A binder for this site had to recognize a surface of mixed chemistry, in which an exposed leucine and a tryptophan lay among serines and charged side chains of both signs. Covering the greasy groups while leaving their polar neighbours with partners or water was the chemical problem. The target was a FAS1 domain-containing protein from Lysobacter enzymogenes, possibly just one domain of it. All structures and binding effects described here are model predictions, not experimental findings.

Target sequence: MNANQNSARPALNLADIASSNGSFNVFLQAIDKAGLKELLSGAGPYTILAPTDAAFERLPAGKLDELFKPENKRELADIVNYHVIKGRRTSTQLSKWLSARTANGQEAAIEYSDDKLTIDGATMTSRDMDSSNGILHGIDKVNIPAAAAEKQG

Starting binder: QYFYYLLYRFLRPYFTARYYAALEEEDPEEREWQLRQILRYRPRYYRRFRRNPRLFRRYYRRYYRQNQ

Structure prediction before any mutation:
Amino acid sequence: MNANQNSARPALNLADIASSNGSFNVFLQAIDKAGLKELLSGAGPYTILAPTDAAFERLPAGKLDELFKPENKRELADIVNYHVIKGRRTSTQLSKWLSARTANGQEAAIEYSDDKLTIDGATMTSRDMDSSNGILHGIDKVNIPAAAAEKQG
Amino acid sequence: QYFYYLLYRFLRPYFTARYYAALEEEDPEEREWQLRQILRYRPRYYRRFRRNPRLFRRYYRRYYRQNQ
């Protein structure tokens, strides 16, 4: 038996674990197109609520193509940042919160019942994928932040 | 009045647990923010059940049975 079961921090960062998982390819593209690769490879620590590729398929037809257009980079960044929480936040920690403050500046409501954890209505389907610079959780819906009310030209 | 007391009795343990969890947060800025969410969400939960009486009656029956 290896006596060092509580070994040092994970060797792989968020970028490594997200890319090697195979389920988050569209989210990784979204991060890249939003210019936010530093979330995954920087110092952090961050907690990433990563929608699966299947979650992106649930978006209305054409929505993803629209978000990926260069003129919508700011909106895409707002969406990506809405999936980011500062610090290392385990699923157990999040289950005790009423809401999370996201990097987008908006809060996401948290509900926990019967071992089902939702964040802004998205169910956390894979939990607590730890890394050197944060924690990755998979979710089954792309969370879209509310647009701020403002006058449009 | 009586409806409000029922809601308070059911929601008090829920928010008490979140209060103590917030106090365990080591980052003072995050702790303060989480405590503020408790104050913001408490009236929202009362309004949610007031606006949806069937949801409250269902929740109240489950609670009443569990505490007999």

The binder was a helical miniprotein of 68 residues, so every higher residue number below belongs to the target. Its first helix lay against the target's Lys96 and Leu98, and its second ran past Trp97 and the strand residues from Ser99 to Glu111. Each mutant was built on, and compared with, the best design up to that point, called the reference.

Binding was examined for Arg62 to Asp with Gln66 to Arg, and the predicted result was a gain over the starting design. Neither third-helix position had held a steady contact, and Arg66 still had none. Asp62, however, settled against the target's Ser113 and Asp114 and hydrogen-bonded to the backbone of Asp114. That bond may have outweighed the cost of bringing like charges together. This mutant became the reference.

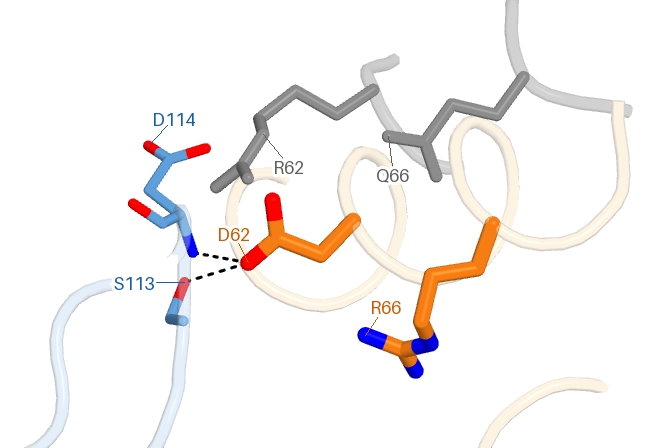
Arg62 to Asp and Gln66 to Arg near Ser113 and Asp114, with the old binder laid onto the new pose, old side chains gray, new ones orange and target residues blue. Only one of the repeated predictions is pictured each time, with dashes for its possible hydrogen bonds; the text follows the consensus of the predictions, so the two can differ.

With Gln37 to Leu, Tyr41 to Ala and Arg48 to Ile, modelled binding deteriorated. Leu37 lay more fully against Leu98 and Ser99 than glutamine had. But Tyr41 had covered both and hydrogen-bonded to Glu107, whereas alanine only grazed Leu98, and Ile48 gave up a salt bridge to Glu111. The binder's Phe15 and Ile38 also left Leu98, although Tyr14 reached it. The new leucine apparently could not repay these losses.

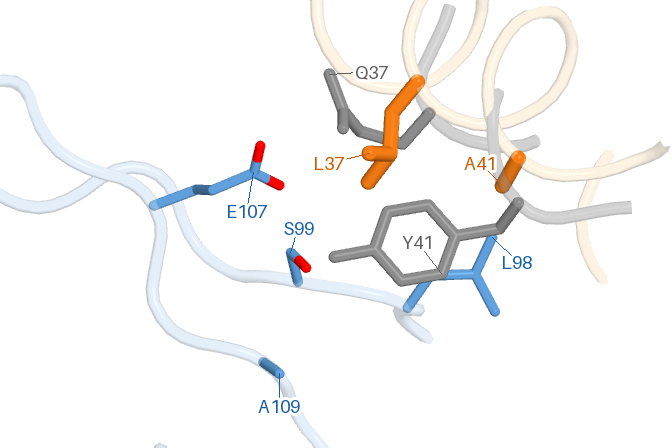
Tyr41 to Ala and Gln37 to Leu beside Leu98, Ser99, Glu107 and Ala109.

For Tyr41 to Met with Arg58 to Ser, affinity was estimated to be far lower than the reference's. No reliable complex emerged, so only the old contacts could be read. Arg58 had merely brushed Ser113 and Asp114, making Tyr41 the likelier cause: a flexible methionine offers neither a flat ring nor a hydroxyl.

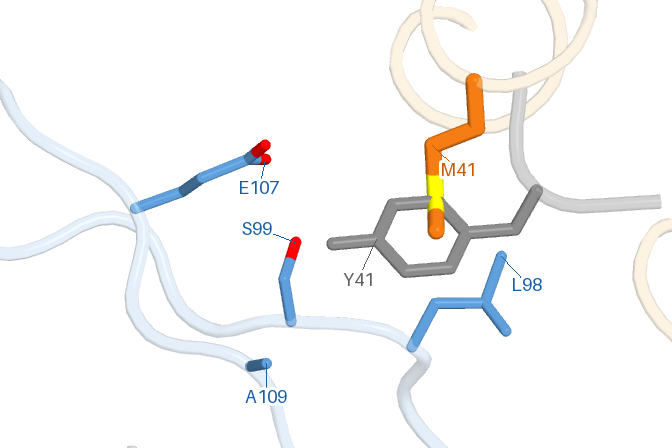
Tyr41 to Met near Leu98, Ser99, Glu107 and Ala109.

If Ala21 to Arg and Arg40 to Phe were made, binding would probably be severely compromised. The model could not place this mutant with confidence. Ala21 had rested against the target's Lys96, where arginine would add bulk and like charge, and Arg40 had paired with Glu107, which phenylalanine cannot do. Either could have contributed.

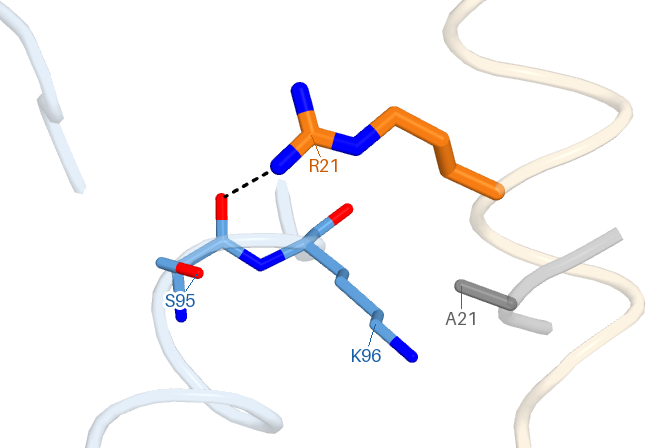
Ala21 to Arg beside Ser95 and Lys96.

The mutant carrying Glu25 to Arg and Arg48 to Asn was predicted to grip the target much less tightly. Its position on the target was uncertain. Glu25, in a binder loop, had formed a salt bridge with Arg89, so reversing its charge plausibly turned attraction into repulsion. Asn48 also removed the charge that had paired with Glu111.

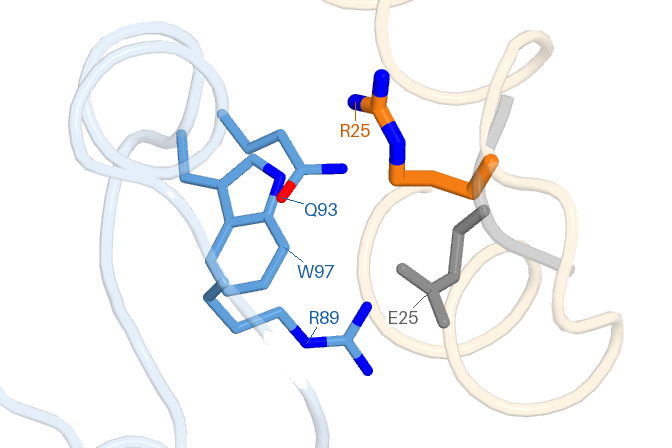
Glu25 to Arg near Arg89, Gln93 and Trp97.

Checked computationally, Gln34 to Trp with Tyr45 to Val looked like a large downgrade. No trustworthy arrangement was found. Gln34 had lain against Trp97 while hydrogen-bonding to the Ser99 backbone, a fit that a bulky indole would struggle to copy. Valine was probably too short to cover Leu98 as Tyr45 had.

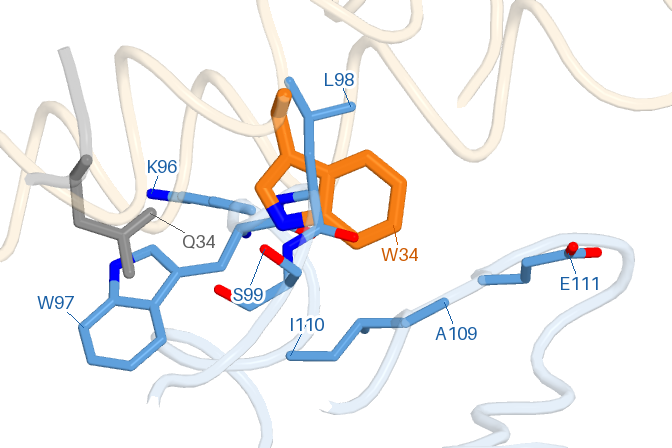
Gln34 to Trp near Trp97, Leu98 and Ser99, with the mutant laid onto the earlier design's pose.

For Tyr14 to Phe with Trp33 to Phe, the computed result was a gain in binding. Phe14 leaned on Leu98, which tyrosine had only skimmed. Trp33 had spread across Ser99, Ala100, Arg101 and Glu107, and the smaller ring kept to Ala100 and Arg101. The binder's Arg58 reached Asp114, while the Glu29 salt bridge to Arg101 and the Tyr41 hydrogen bond to Glu107 disappeared. Better nonpolar fit may have outweighed those losses, and both replacements were carried forward.

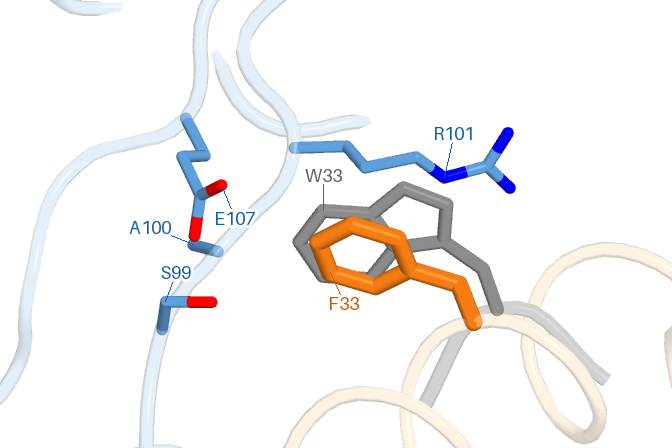
Trp33 to Phe against Ser99, Ala100, Arg101 and Glu107.

With Gln37 to Met, Ile38 to Val and Tyr59 to Gln, predicted binding improved. Position 37 traded a hydrogen bond to Ser99 for methionine's contact with Ser99 and Glu107. Val38 and Gln59 drew back from Leu98 and Ser113, respectively, and Arg58 left Asp114. Meanwhile Glu29 regained its salt bridge to Arg101, and Tyr45 hydrogen-bonded to Glu111. The benefit may have come from the helix reseating as a whole. This became the reference.

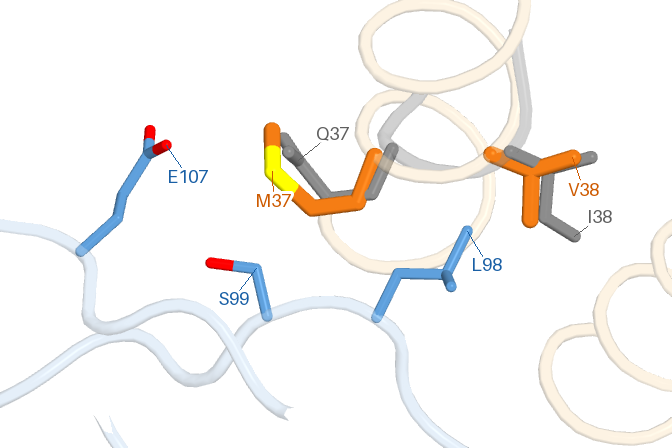
Gln37 to Met and Ile38 to Val near Leu98, Ser99 and Glu107.

The affinity of the Arg18 to Ser, Phe33 to Ile mutant was estimated to be much lower. It had no dependable bound structure. Arg18 had lain along Leu98 and hydrogen-bonded to the Ser95 backbone, a reach that serine lacks. Branched isoleucine was also an unlikely match for the ring that had covered Ala100, Arg101 and Glu107.

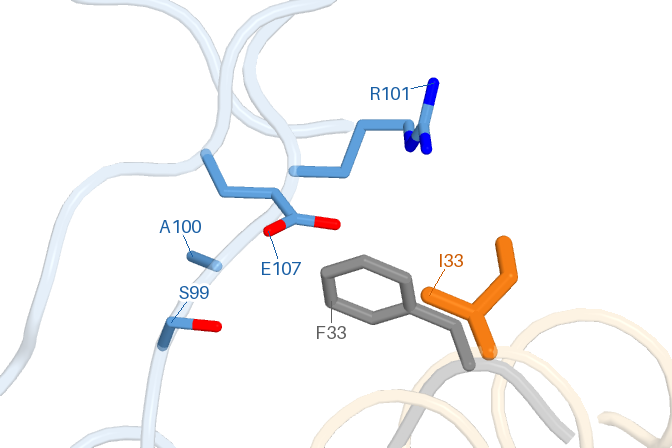
Phe33 to Ile near Ser99, Ala100, Arg101 and Glu107.

Making Phe15 to Leu and Glu25 to Arg would probably weaken binding greatly. The model settled on no convincing complex. Phe15 had been only lightly in touch with Leu98, whereas Glu25 had paired with Arg89 and hydrogen-bonded to Trp97. The same reversal had now fared badly alongside different replacements, strengthening the inference that this position needed its acid.

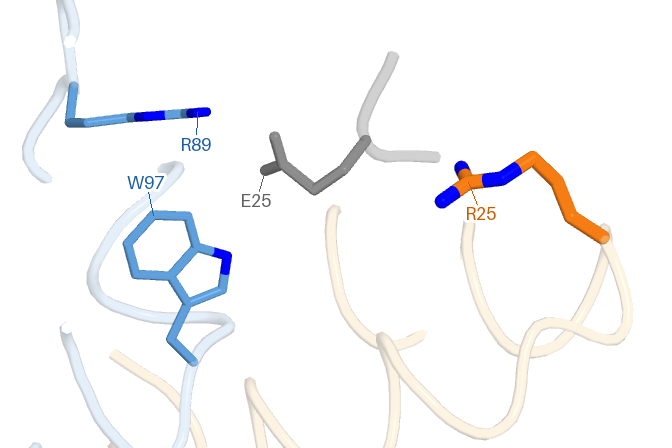
Glu25 to Arg beside Arg89 and Trp97, with the mutant laid onto the earlier design's pose.

The form with Glu30 to Leu, Phe33 to Tyr and Tyr45 to Asp was expected to hold the target far less tightly. Its placement was unresolved. Leu30 removed an acid that had rested on Trp97, Tyr33 added a hydroxyl near Ala100 and Arg101, and Asp45 put negative charge where a ring had covered Leu98 and bonded to Glu111. The last seemed especially unsuitable, but the effects could not be separated.

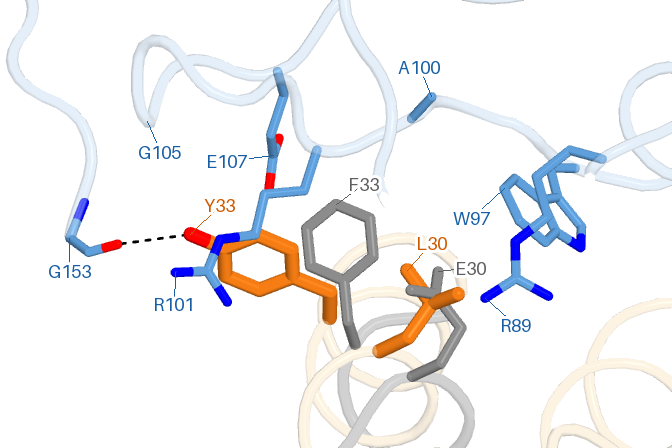
Phe33 to Tyr and Glu30 to Leu near Arg89, Trp97, Ala100, Arg101 and Glu107.

In the model, Tyr41 to Phe with Gln59 to Asn looked like a wash. Phe41 kept Leu98 but let go of Ser99 and Ala109, Asn59 lost a faint contact with Ser113, and Tyr45 no longer bonded to Glu111. Set beside the alanine and methionine mutants, this suggested that the ring at 41 mattered more than its hydroxyl. The reference was retained.

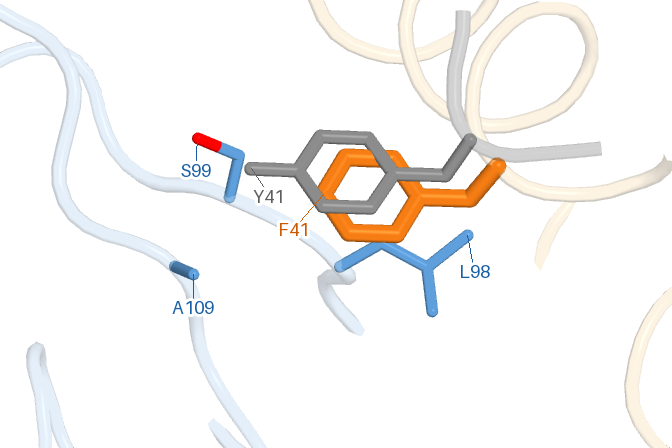
Tyr41 to Phe beside Leu98, Ser99 and Ala109.

Binding was examined for Pro13 to Asp with Glu24 to Ala, and the prediction was a gain. Position 13 had no steady target contact before or after, and Ala24 merely lost a glancing one with Lys96, so the contacts did not explain the result. Removing proline and adding alanine may have steadied the first helix. Both replacements were kept.

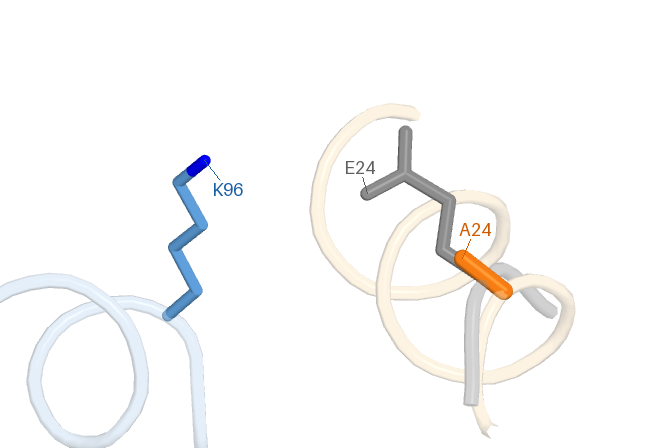
Glu24 to Ala near Lys96.

With Tyr45 to Ile and Asp62 to Leu, computed binding declined. Ile45 scarcely reached Leu98 and could not bond to Glu111. Leu62 still touched Asp114 but lost the backbone hydrogen bond. The binder's Gln59 gained a bond to Ser113, while Arg66 left Tyr112, which it had come to rest against in the reference. Relieving the like-charge pairing at 62 was apparently insufficient compensation.

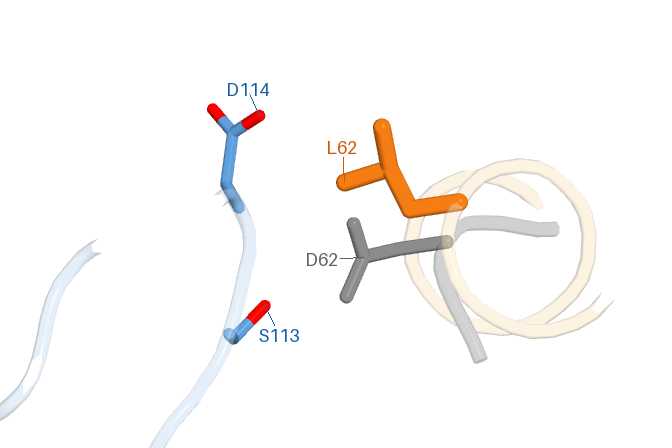
Asp62 to Leu beside Ser113 and Asp114.

For Glu30 to Arg with Arg66 to His, estimated affinity fell far below the reference's. No credible binding geometry was obtained. Glu30 had touched Trp97 and formed a salt bridge with Arg101, so arginine there probably met repulsion. The shorter His66 might also have fallen short of Tyr112.

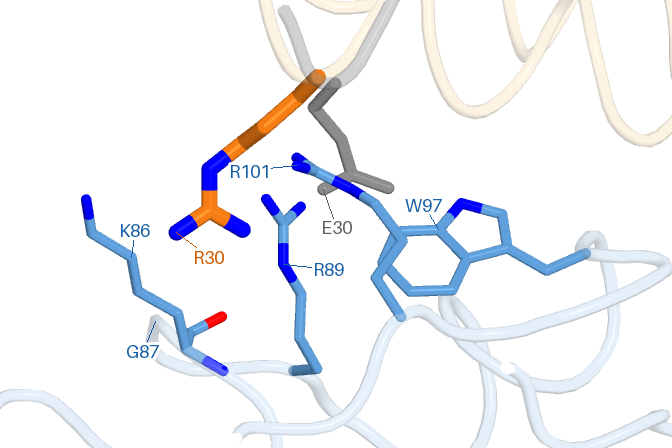
Glu30 to Arg near Arg89, Trp97 and Arg101, with the mutant laid onto the earlier design's pose.

If Tyr19 to Arg, Arg40 to Lys and Asp62 to Arg were made, binding would probably be compromised. Position 19 stayed clear of the target, and Lys40 preserved the salt bridge to Glu107. Arg62 formed a salt bridge with Asp114 in place of the backbone hydrogen bond, while Phe14 lost Leu98 and Tyr45 lost its bond to Glu111. Matching charges did not guarantee a better design, perhaps because the long arginine disturbed the fit elsewhere.

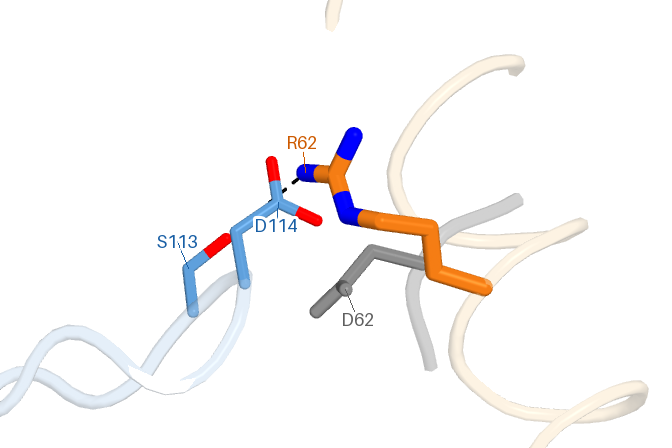
Asp62 to Arg beside Ser113 and Asp114.

The Met37 to Arg, Arg40 to Pro, Tyr41 to Arg mutant was predicted to grip much more weakly. Arg37 gave up methionine's contact with Ser99 and took over the Glu107 salt bridge from position 40. Arg41 still touched Leu98 but not Ser99, and Tyr45 lost its bond to Glu111. A new salt bridge between the binder's Asp27 and the target's Lys86 did not rescue it. Proline within the second helix and the loss of the ring at 41 were both plausible causes.

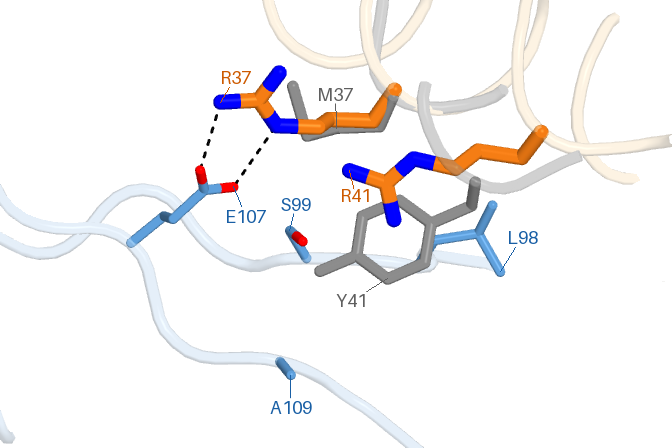
Met37 to Arg and Tyr41 to Arg near Leu98, Ser99, Glu107 and Ala109.

Modelled together, Tyr41 to Phe and Tyr45 to Gly looked like a severe downgrade. Phe41 again kept Leu98 and released Ser99, while Gly45 lost both Leu98 and Glu111. Since Phe41 had been tolerated earlier, even with the Glu111 hydrogen bond absent, the likely cause was the missing ring at 45, perhaps compounded by glycine's tendency to loosen a helix.

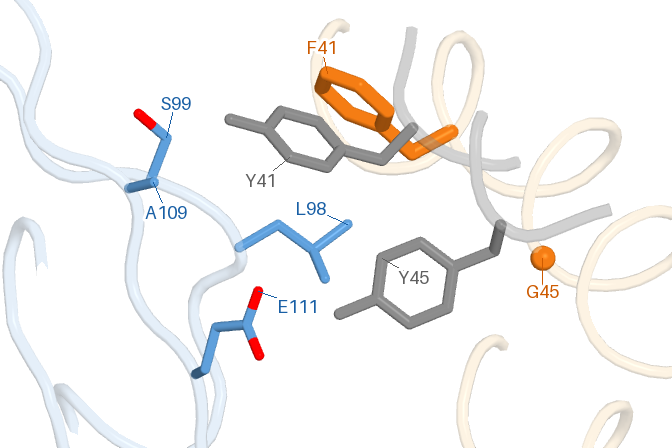
Tyr41 to Phe and Tyr45 to Gly near Leu98, Ser99, Ala109 and Glu111.

For Arg40 to His with Asp62 to Asn, the predicted result was parity with the reference. His40 lost the Glu107 salt bridge, while Asn62 maintained hydrogen bonding to Asp114 without the like charge. The binder's Val38, Tyr60 and Arg61 gained contacts with Leu98, Ser113 and Asp114, respectively, as Phe14, Arg58 and Arg66 lost theirs. Either the salt bridge at 40 was dispensable or these gains offset it. The reference stood.

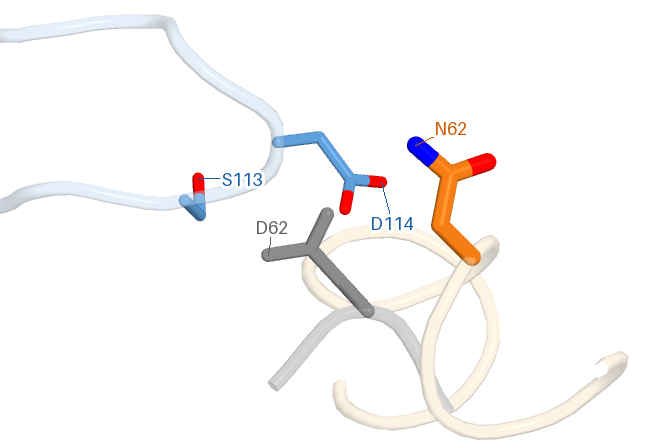
Asp62 to Asn beside Ser113 and Asp114.

The best design overall was the reference established by Pro13 to Asp and Glu24 to Ala, which also carried Phe14, Phe33, Met37, Val38, Gln59, Asp62 and Arg66. It was predicted to bind far better than the starting design, with a confidently modelled interface.

Final binder: QYFYYLLYRFLRDFFTARYYAALAEEDPEEREFQLRMVLRYRPRYYRRFRRNPRLFRRQYRDYYRRNQ

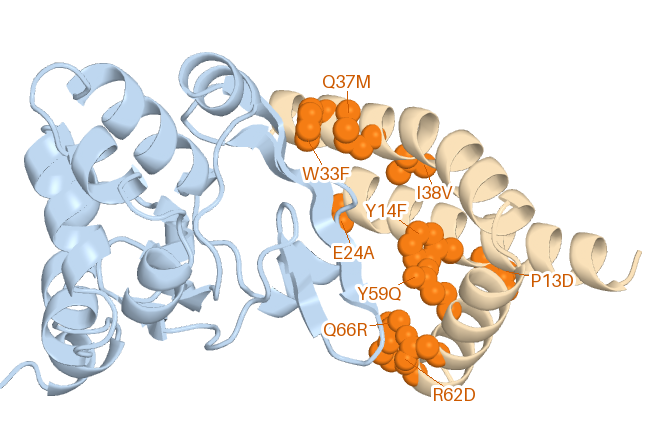
The whole final complex, with the target pale blue, the binder pale orange and side chains that differ from the start as orange spheres.

Because replacements always came in groups, the preferences at individual positions remained inferences. The predictions favored surrounding the target's Leu98 with aromatic rings from binder positions 14, 15, 41 and 45. Tyrosine or phenylalanine served at 41, and every mutant that gave up Tyr45 fared worse. Along the adjoining strand they favored phenylalanine at 33 and methionine at 37, with Arg18 and Gln34 reaching the backbone of the target's Ser95 and Ser99.

Around that core, they favored acids at binder positions 25, 29 and 30 facing the target's Arg89, Trp97 and Arg101, and arginine at 48 facing Glu111. The salt bridge from position 40 to Glu107 appeared more negotiable. At 62 they favored a short hydrogen-bonding side chain, aspartate or asparagine, against Asp114. They disfavored reversing the charge at 25 or 30, removing the rings at 33, 41 or 45, adding bulk at 21 or 34, and placing proline or glycine in the helix that carried most of the interface.